# Fitting a nanobody to an OmpR/PhoB-type domain

How do you cover a greasy patch that has charges around its edge? That is the problem posed by this site on an OmpR/PhoB-type domain-containing protein from Vibrionales, where helical leucines and a valine lie beside acidic and basic side chains. Burying hydrocarbon is generally favorable, but taking water away from a charge has a cost.

The target sequence: MNHTIDFSGLLIDTNSRTITNQQGNRIALRPQVLSVLCLLVENIGKPITKEHIIDVCWDGELSSPHALANVIYNLRNVFARLRTPHIQILTVTKFGYALSIKEGVLV

The starting nanobody: QLQLVESGGGLVQAGGSMRLSCAASGFTNIVAIGWHRQAPGKQRELVAKIIAVLPIYDDSVKGRFTISRDNTKNTVYLQMNSLKVEDTAVYYCAAAQRRYYNLDTYWGQGTQVTVSS

Co-folded model of the target and the binder:
Amino acid sequence: MNHTIDFSGLLIDTNSRTITNQQGNRIALRPQVLSVLCLLVENIGKPITKEHIIDVCWDGELSSPHALANVIYNLRNVFARLRTPHIQILTVTKFGYALSIKEGVLV
Amino acid sequence: QLQLVESGGGLVQAGGSMRLSCAASGFTNIVAIGWHRQAPGKQRELVAKIIAVLPIYDDSVKGRFTISRDNTKNTVYLQMNSLKVEDTAVYYCAAAQRRYYNLDTYWGQGTQVTVSS
């Protein structure tokens, strides 16, 4: 069964729970971070409400009041560490989040 | 017409194995698909699901159950090994489909799994 996602020059490996850039830099992802990332990648460029992310990734119940925001914060840090400024998670005010690929500055 | 049809349930002895199938028809934008179960007198609970290629399992079934997806047939499978009496429930296929800004969840009719001691 396929266990990888190739996304904008990044490789997500769901077996090893890692994300790797083209330079070979690899970061391990906690399970909830990985699940939210996979949902956002499946919906690139399209916002998803906070409620729907919680429904899919937490089966409707957050583990803490700030759990989703903490995951988003961690993902932004992951993209910064991988030096991928063209990949952004946008906060869509009063709605949710979107994973965006933008024409960006080369690193 | 969007439709989820489960099959493969039945009676099995504890320690046995069983494979459930769910055929999805009419879906265009499935973002997550998997299985929930409901035992008599209990709330429906997650068993396993796939988000993209990422399988997610409830702790009670990890190592015993395997979820897989055949995109060519638009079908999801649940292989259940080392079955326990506690696994007795109606098993429901569920799919989340993106419709514009919403993710709508659709449910199958369910298939009974009975594990006898």

Numbering is sequential along each chain, with no antibody scheme. All structures and binding changes here are computed predictions, not measurements. Each mutant is built on, and compared with, the best so far: the working design.

## Thr105Arg

Keep, cut, or indifferent on Thr105Arg? Keep; predicted binding improves greatly. The CDR3 threonine has no steady target partner, whereas arginine reaches target Asp55, forming a salt bridge and a hydrogen bond to its backbone. Length and positive charge probably both help. Binder Leu46 also settles against target Asp59, and this becomes the working design.

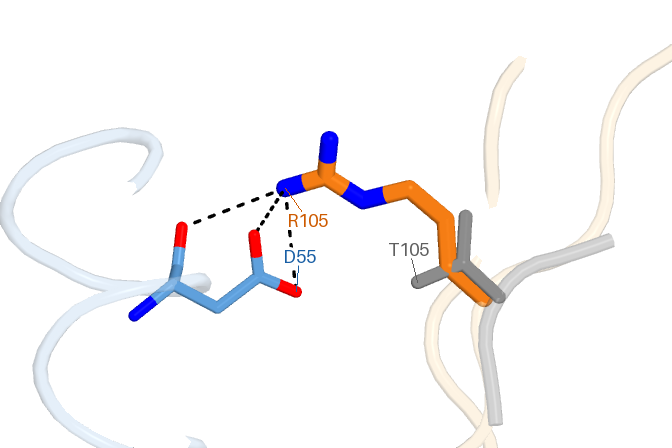
Thr105Arg beside target Asp55, with the old side chain gray, the new one orange and the target blue. The close-ups each come from a single predicted structure, whose polar contacts are dashed; a bond that most other predictions lack is treated as absent in the text.

## Leu54Tyr/Tyr100Gly/Tyr101Leu

What happens to affinity with Leu54Tyr/Tyr100Gly/Tyr101Leu? Predicted affinity falls sharply. Beforehand, CDR2 Leu54 nestles among target Thr14, Leu34, Ser35 and Cys38, while in CDR3 Tyr101 only grazes the target and Tyr100 has no steady contact. The mutant cannot be placed reliably. Crowding at 54 or a floppier CDR3 could be responsible, but the swaps cannot be separated.

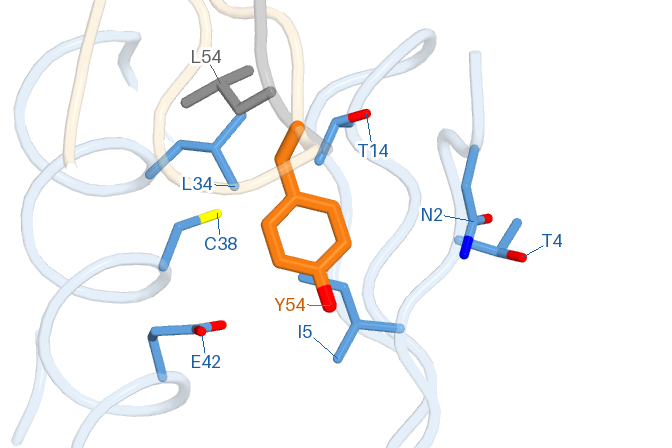
Leu54Tyr among target residues including Thr14, Leu34 and Cys38.

## Ala96Val

What does Ala96Val do to affinity? It raises predicted affinity substantially. The CDR3 alanine only brushes target Val56, while valine rests against it. Two extra methyl groups plausibly fill a hydrophobic gap. The swap carries forward.

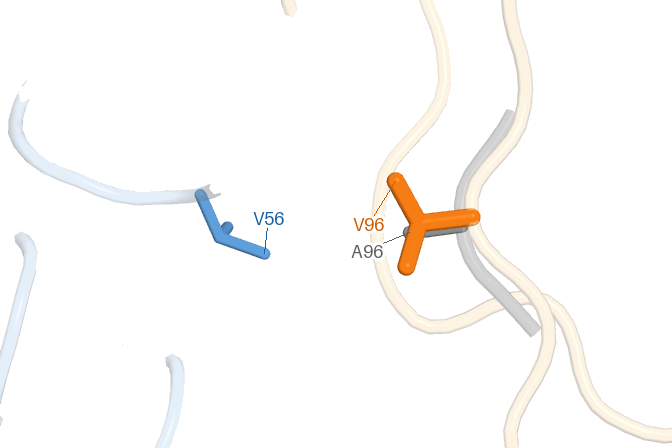
Ala96Val beside target Val56.

## Arg98Glu

What's your call on Arg98Glu? Cut; predicted binding is much worse. CDR3 Arg98 hydrogen-bonds to target Asn43 and the Pro47 backbone, while lying against the target's positive Lys46. Glutamate turns that like-charge pairing into a salt bridge but loses both hydrogen bonds, which appear to be worth more.

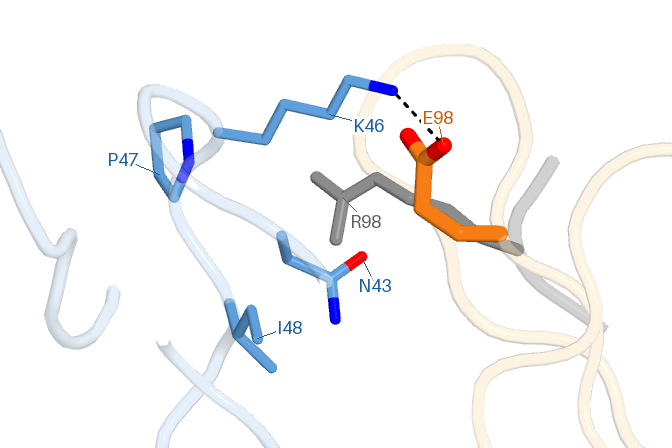
Arg98Glu with target Asn43, Lys46, Pro47 and Ile48.

## Arg98Gln

What happens when Arg98Gln is introduced? Modelled affinity drops steeply. Neutral glutamine leans on target Asn43 and Lys46 but makes neither of arginine's hydrogen bonds. Removing the repulsion apparently does not compensate.

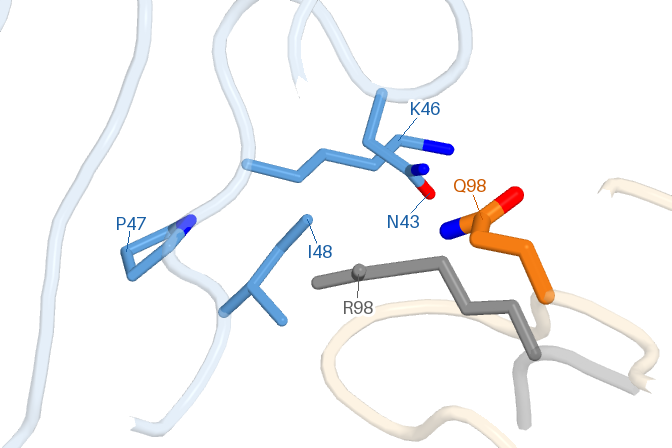
Arg98Gln with target Asn43, Lys46, Pro47 and Ile48.

## Ile50Tyr

What does Ile50Tyr do to affinity? Nothing meaningful, by prediction. Neither side chain at this CDR2 position steadily engages the target. Binder Ile51 picks up a contact with target Cys57, but the working design keeps Ile50.

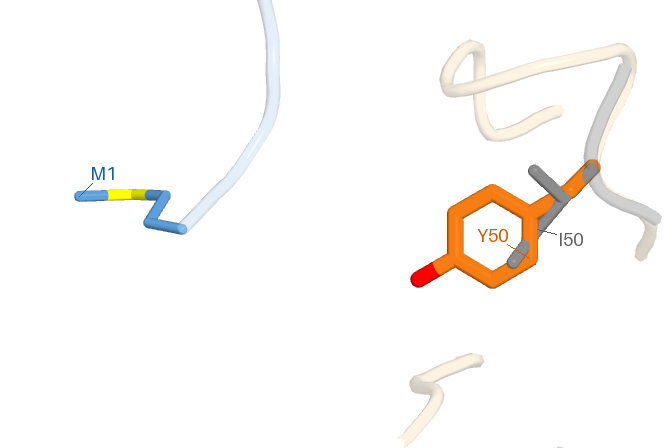
Ile50Tyr with target Met1.

## Val53His

Keep, cut, or indifferent on Val53His? Cut; computed binding worsens greatly. The CDR2 valine sits against target His3 and Ile5, whereas the larger, more polar histidine merely skims target Met1, Asn2 and Glu42.

The effects spread: binder Val31 loses target Leu39, and binder Leu54 trades target Leu34 and Ser35 for Ile5. New links form, from the binder's Pro55 backbone to target Thr14 and from binder Asp59 to target Arg17, but seemingly cannot replace the lost packing.

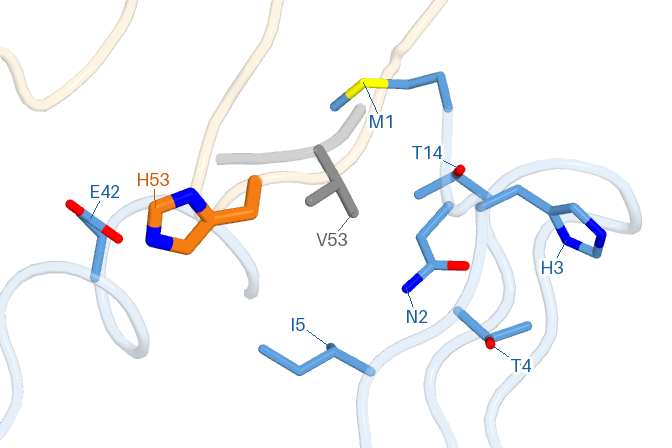
Val53His among target residues including His3, Ile5 and Glu42.

## Tyr101Trp

What happens to affinity with Tyr101Trp? Predicted affinity holds steady. In the working design, this CDR3 tyrosine touches target Pro47 and Phe95. Tryptophan retains only Pro47, suggesting that the Phe95 contact matters little. Tyrosine stays.

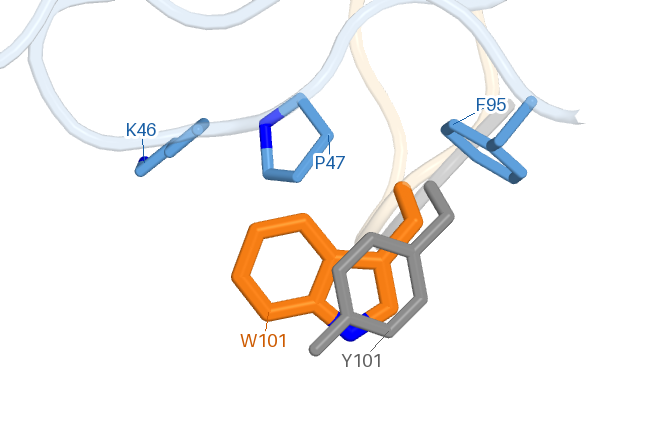
Tyr101Trp with target Lys46, Pro47 and Phe95.

## Asn102Asp

What does Asn102Asp do to affinity? The prediction is essentially unchanged. Both CDR3 side chains only graze target His52, so the added charge probably has little to act on. Binder Val53 gains a contact with target Asn2, but the swap is not adopted.

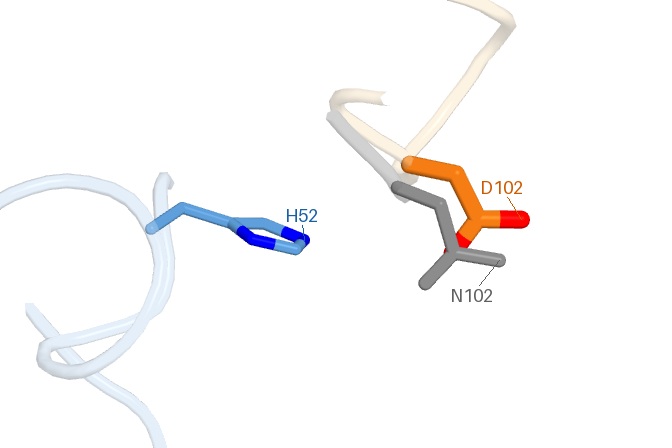
Asn102Asp beside target His52.

## Leu54Tyr/Arg99Lys/Asn102Lys

Your call on Leu54Tyr/Arg99Lys/Asn102Lys? Cut; predicted binding worsens. Tyrosine keeps leucine's target neighbors, Thr14, Leu34, Ser35 and Cys38. In CDR3, position 99 still lacks a steady partner and 102 still brushes target His52. The contacts do not explain the loss.

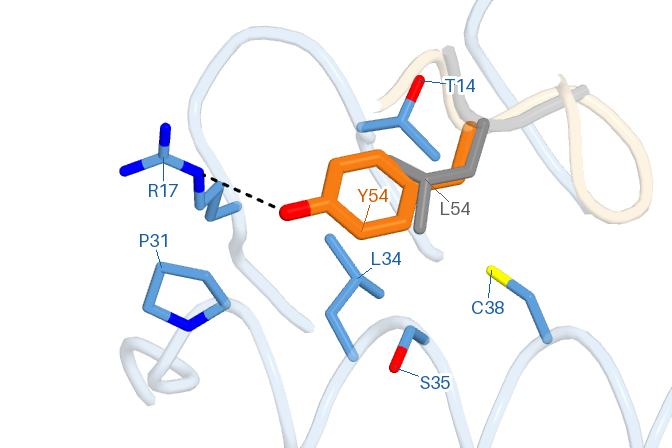
Leu54Tyr among target residues including Thr14, Leu34, Ser35 and Cys38.

## Lys49Trp/Ala52Ser/Pro55Glu

What happens when Lys49Trp/Ala52Ser/Pro55Glu enters CDR2? Predicted affinity rises. Tryptophan preserves lysine's hydrogen bond to the target Val56 backbone but gives up its salt bridge with target Asp59. That aspartate now hydrogen-bonds to binder framework His36 and loses touch with binder Leu46.

Serine turns alanine's simple contact with target Glu42 into a hydrogen bond, a natural role for a hydroxyl beside a carboxylate. Position 55 stays peripheral, shifting from target Thr14 to Met1 and His3, and binder Lys62 comes near the like-charged target Arg17. All three swaps carry forward, with no way to credit one alone.

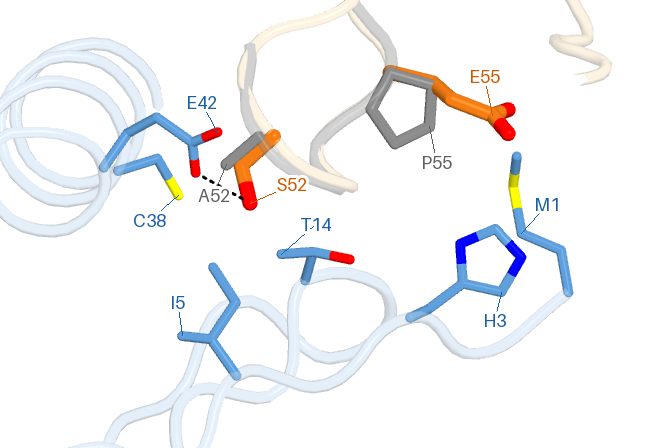
Ala52Ser/Pro55Glu with target residues including Met1, His3, Thr14 and Glu42.

## Leu54Phe/Glu55Pro/Asn102Lys

What does Leu54Phe/Glu55Pro/Asn102Lys do to affinity? It lowers predicted affinity severely, leaving no trustworthy bound arrangement. Binder Glu55 and Asn102 make only glancing contacts beforehand, so suspicion falls on replacing Leu54, seated against target Leu34 and Cys38. This mutant cannot confirm that.

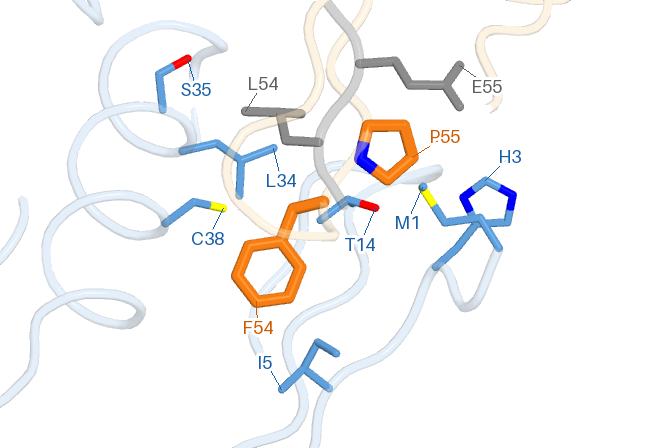
Leu54Phe/Glu55Pro with target residues including Thr14, Leu34 and Cys38.

## Leu103Val

Keep, cut, or indifferent on Leu103Val? Cut; modelled binding is far weaker. CDR3 Leu103 lies against target His52 and hydrogen-bonds to it through the binder backbone. With valine, no convincing complex emerges. Being shorter and branched nearer the backbone, it may disturb both interactions.

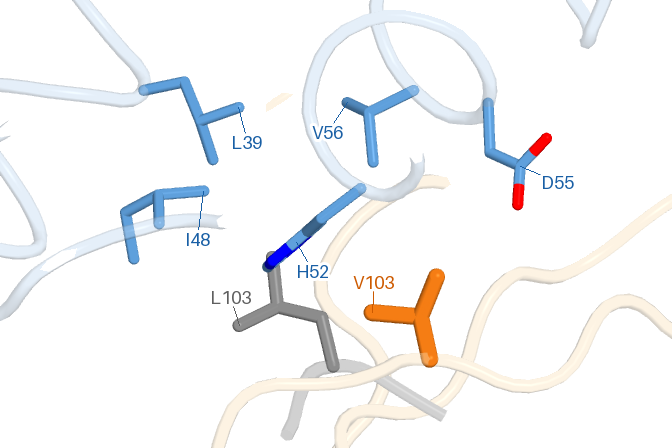
Leu103Val with target residues including His52, Asp55 and Val56.

## Ile56Arg/Arg98Ser/Asn102Gly

What happens to affinity with Ile56Arg/Arg98Ser/Asn102Gly? Computed affinity holds steady. Ser98 keeps a hydrogen bond to target Asn43 but loses arginine's contacts with target Lys46 and Pro47. Where CDR2 Ile56 skims target Ser35, arginine hydrogen-bonds to target Gln32, Ser35 and the Cys57 backbone. Gly102, like asparagine, grazes target His52.

Binder Ile51 and Ser52 also gain packing against target Cys57 and Glu42, respectively. Gains in CDR2 may offset losses at 98, or the Asn43 bond may be the one that counts. The working design is unchanged.

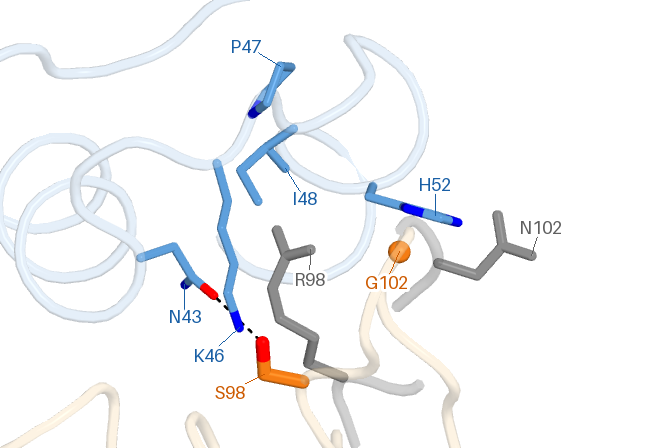
Arg98Ser/Asn102Gly with target residues including Asn43, Lys46, Pro47 and His52.

## Arg98Asp

What does Arg98Asp do to affinity? It sharply lowers predicted affinity. The mutant's placement is too uncertain to read contacts from, but aspartate's short, charged side chain cannot donate hydrogen bonds as arginine does to target Asn43 and Pro47, which may explain the drop.

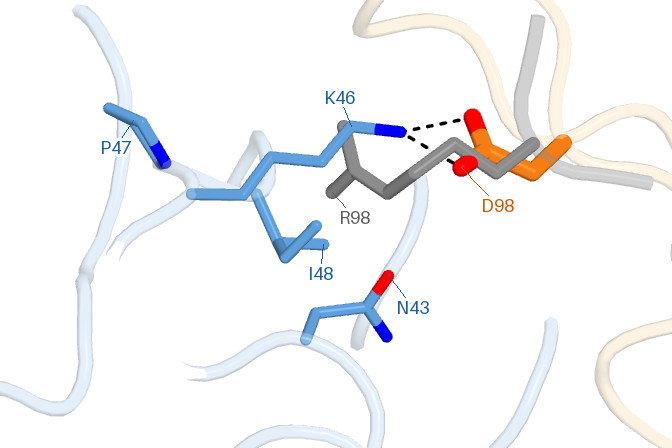
Arg98Asp with target Asn43, Lys46, Pro47 and Ile48.

## Arg98Gln with the altered CDR2

Your call on Arg98Gln, now alongside binder Trp49, Ser52 and Glu55? Cut; predicted binding again worsens greatly, this time without a dependable bound structure. The CDR2 swaps apparently cannot cover for arginine's bonds to target Asn43 and Pro47.

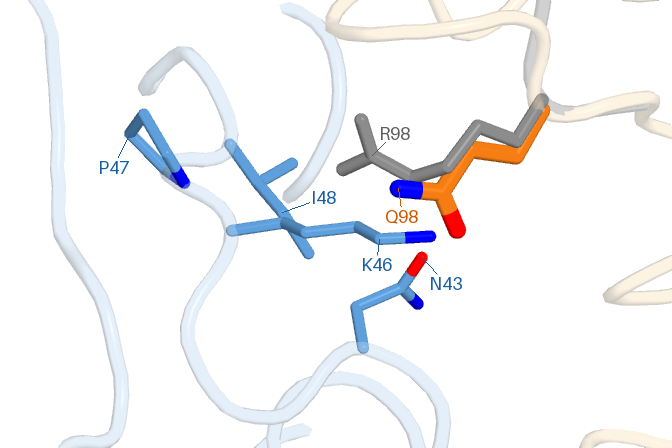
Arg98Gln laid onto the working design's pose, with target Asn43, Lys46, Pro47 and Ile48.

## Val31Thr

What happens when Val31Thr is introduced? Expected affinity stays level. CDR1 Val31 rests against target Leu39 and Glu42, while threonine lightly touches those and target Asn43. Its similar shape may make the looser fit tolerable. Valine stays.

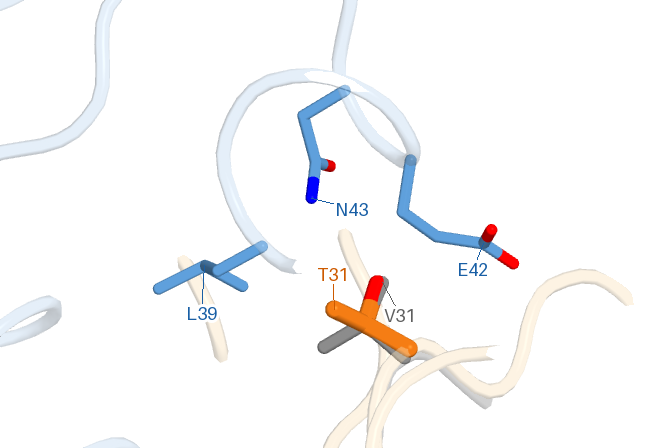
Val31Thr with target Leu39, Glu42 and Asn43.

## What this target wants

The best design overall carries Lys49Trp/Ala52Ser/Pro55Glu/Ala96Val/Thr105Arg. Its interface is confidently modelled, and its predicted binding is far better than the starting nanobody's.

Its sequence: QLQLVESGGGLVQAGGSMRLSCAASGFTNIVAIGWHRQAPGKQRELVAWIISVLEIYDDSVKGRFTISRDNTKNTVYLQMNSLKVEDTAVYYCAAVQRRYYNLDRYWGQGTQVTVSS

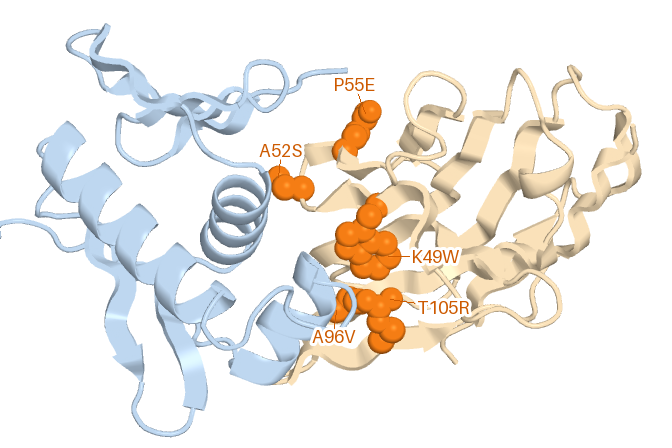
The whole final complex, target pale blue and binder pale orange, with side chains that differ from the start as orange spheres.

The predictions favor aliphatic side chains over the greasy surface: binder Ile51 against target Cys38, Leu39 and Val56, Val53 against target His3 and Ile5, Leu54 against target Leu34 and Cys38, Val96 against target Val56, and Leu103 against target His52.

Around these, they favor well-placed hydrogen-bond donors: binder Arg105 for target Asp55, and Arg98 for target Asn43 and the Pro47 backbone. Binder Trp49 and Ser52 fit this pattern too, though they are favored only as a group with Glu55. Binder positions 31, 50, 101 and 102 tolerate the single swaps tried.

The predictions argue against histidine at binder position 53, valine at 103, and an acid or glutamine at 98, however inviting target Lys46 looks. Aromatic rings at 54 are also suspect: every mutant carrying one fares worse, although always in company with other swaps.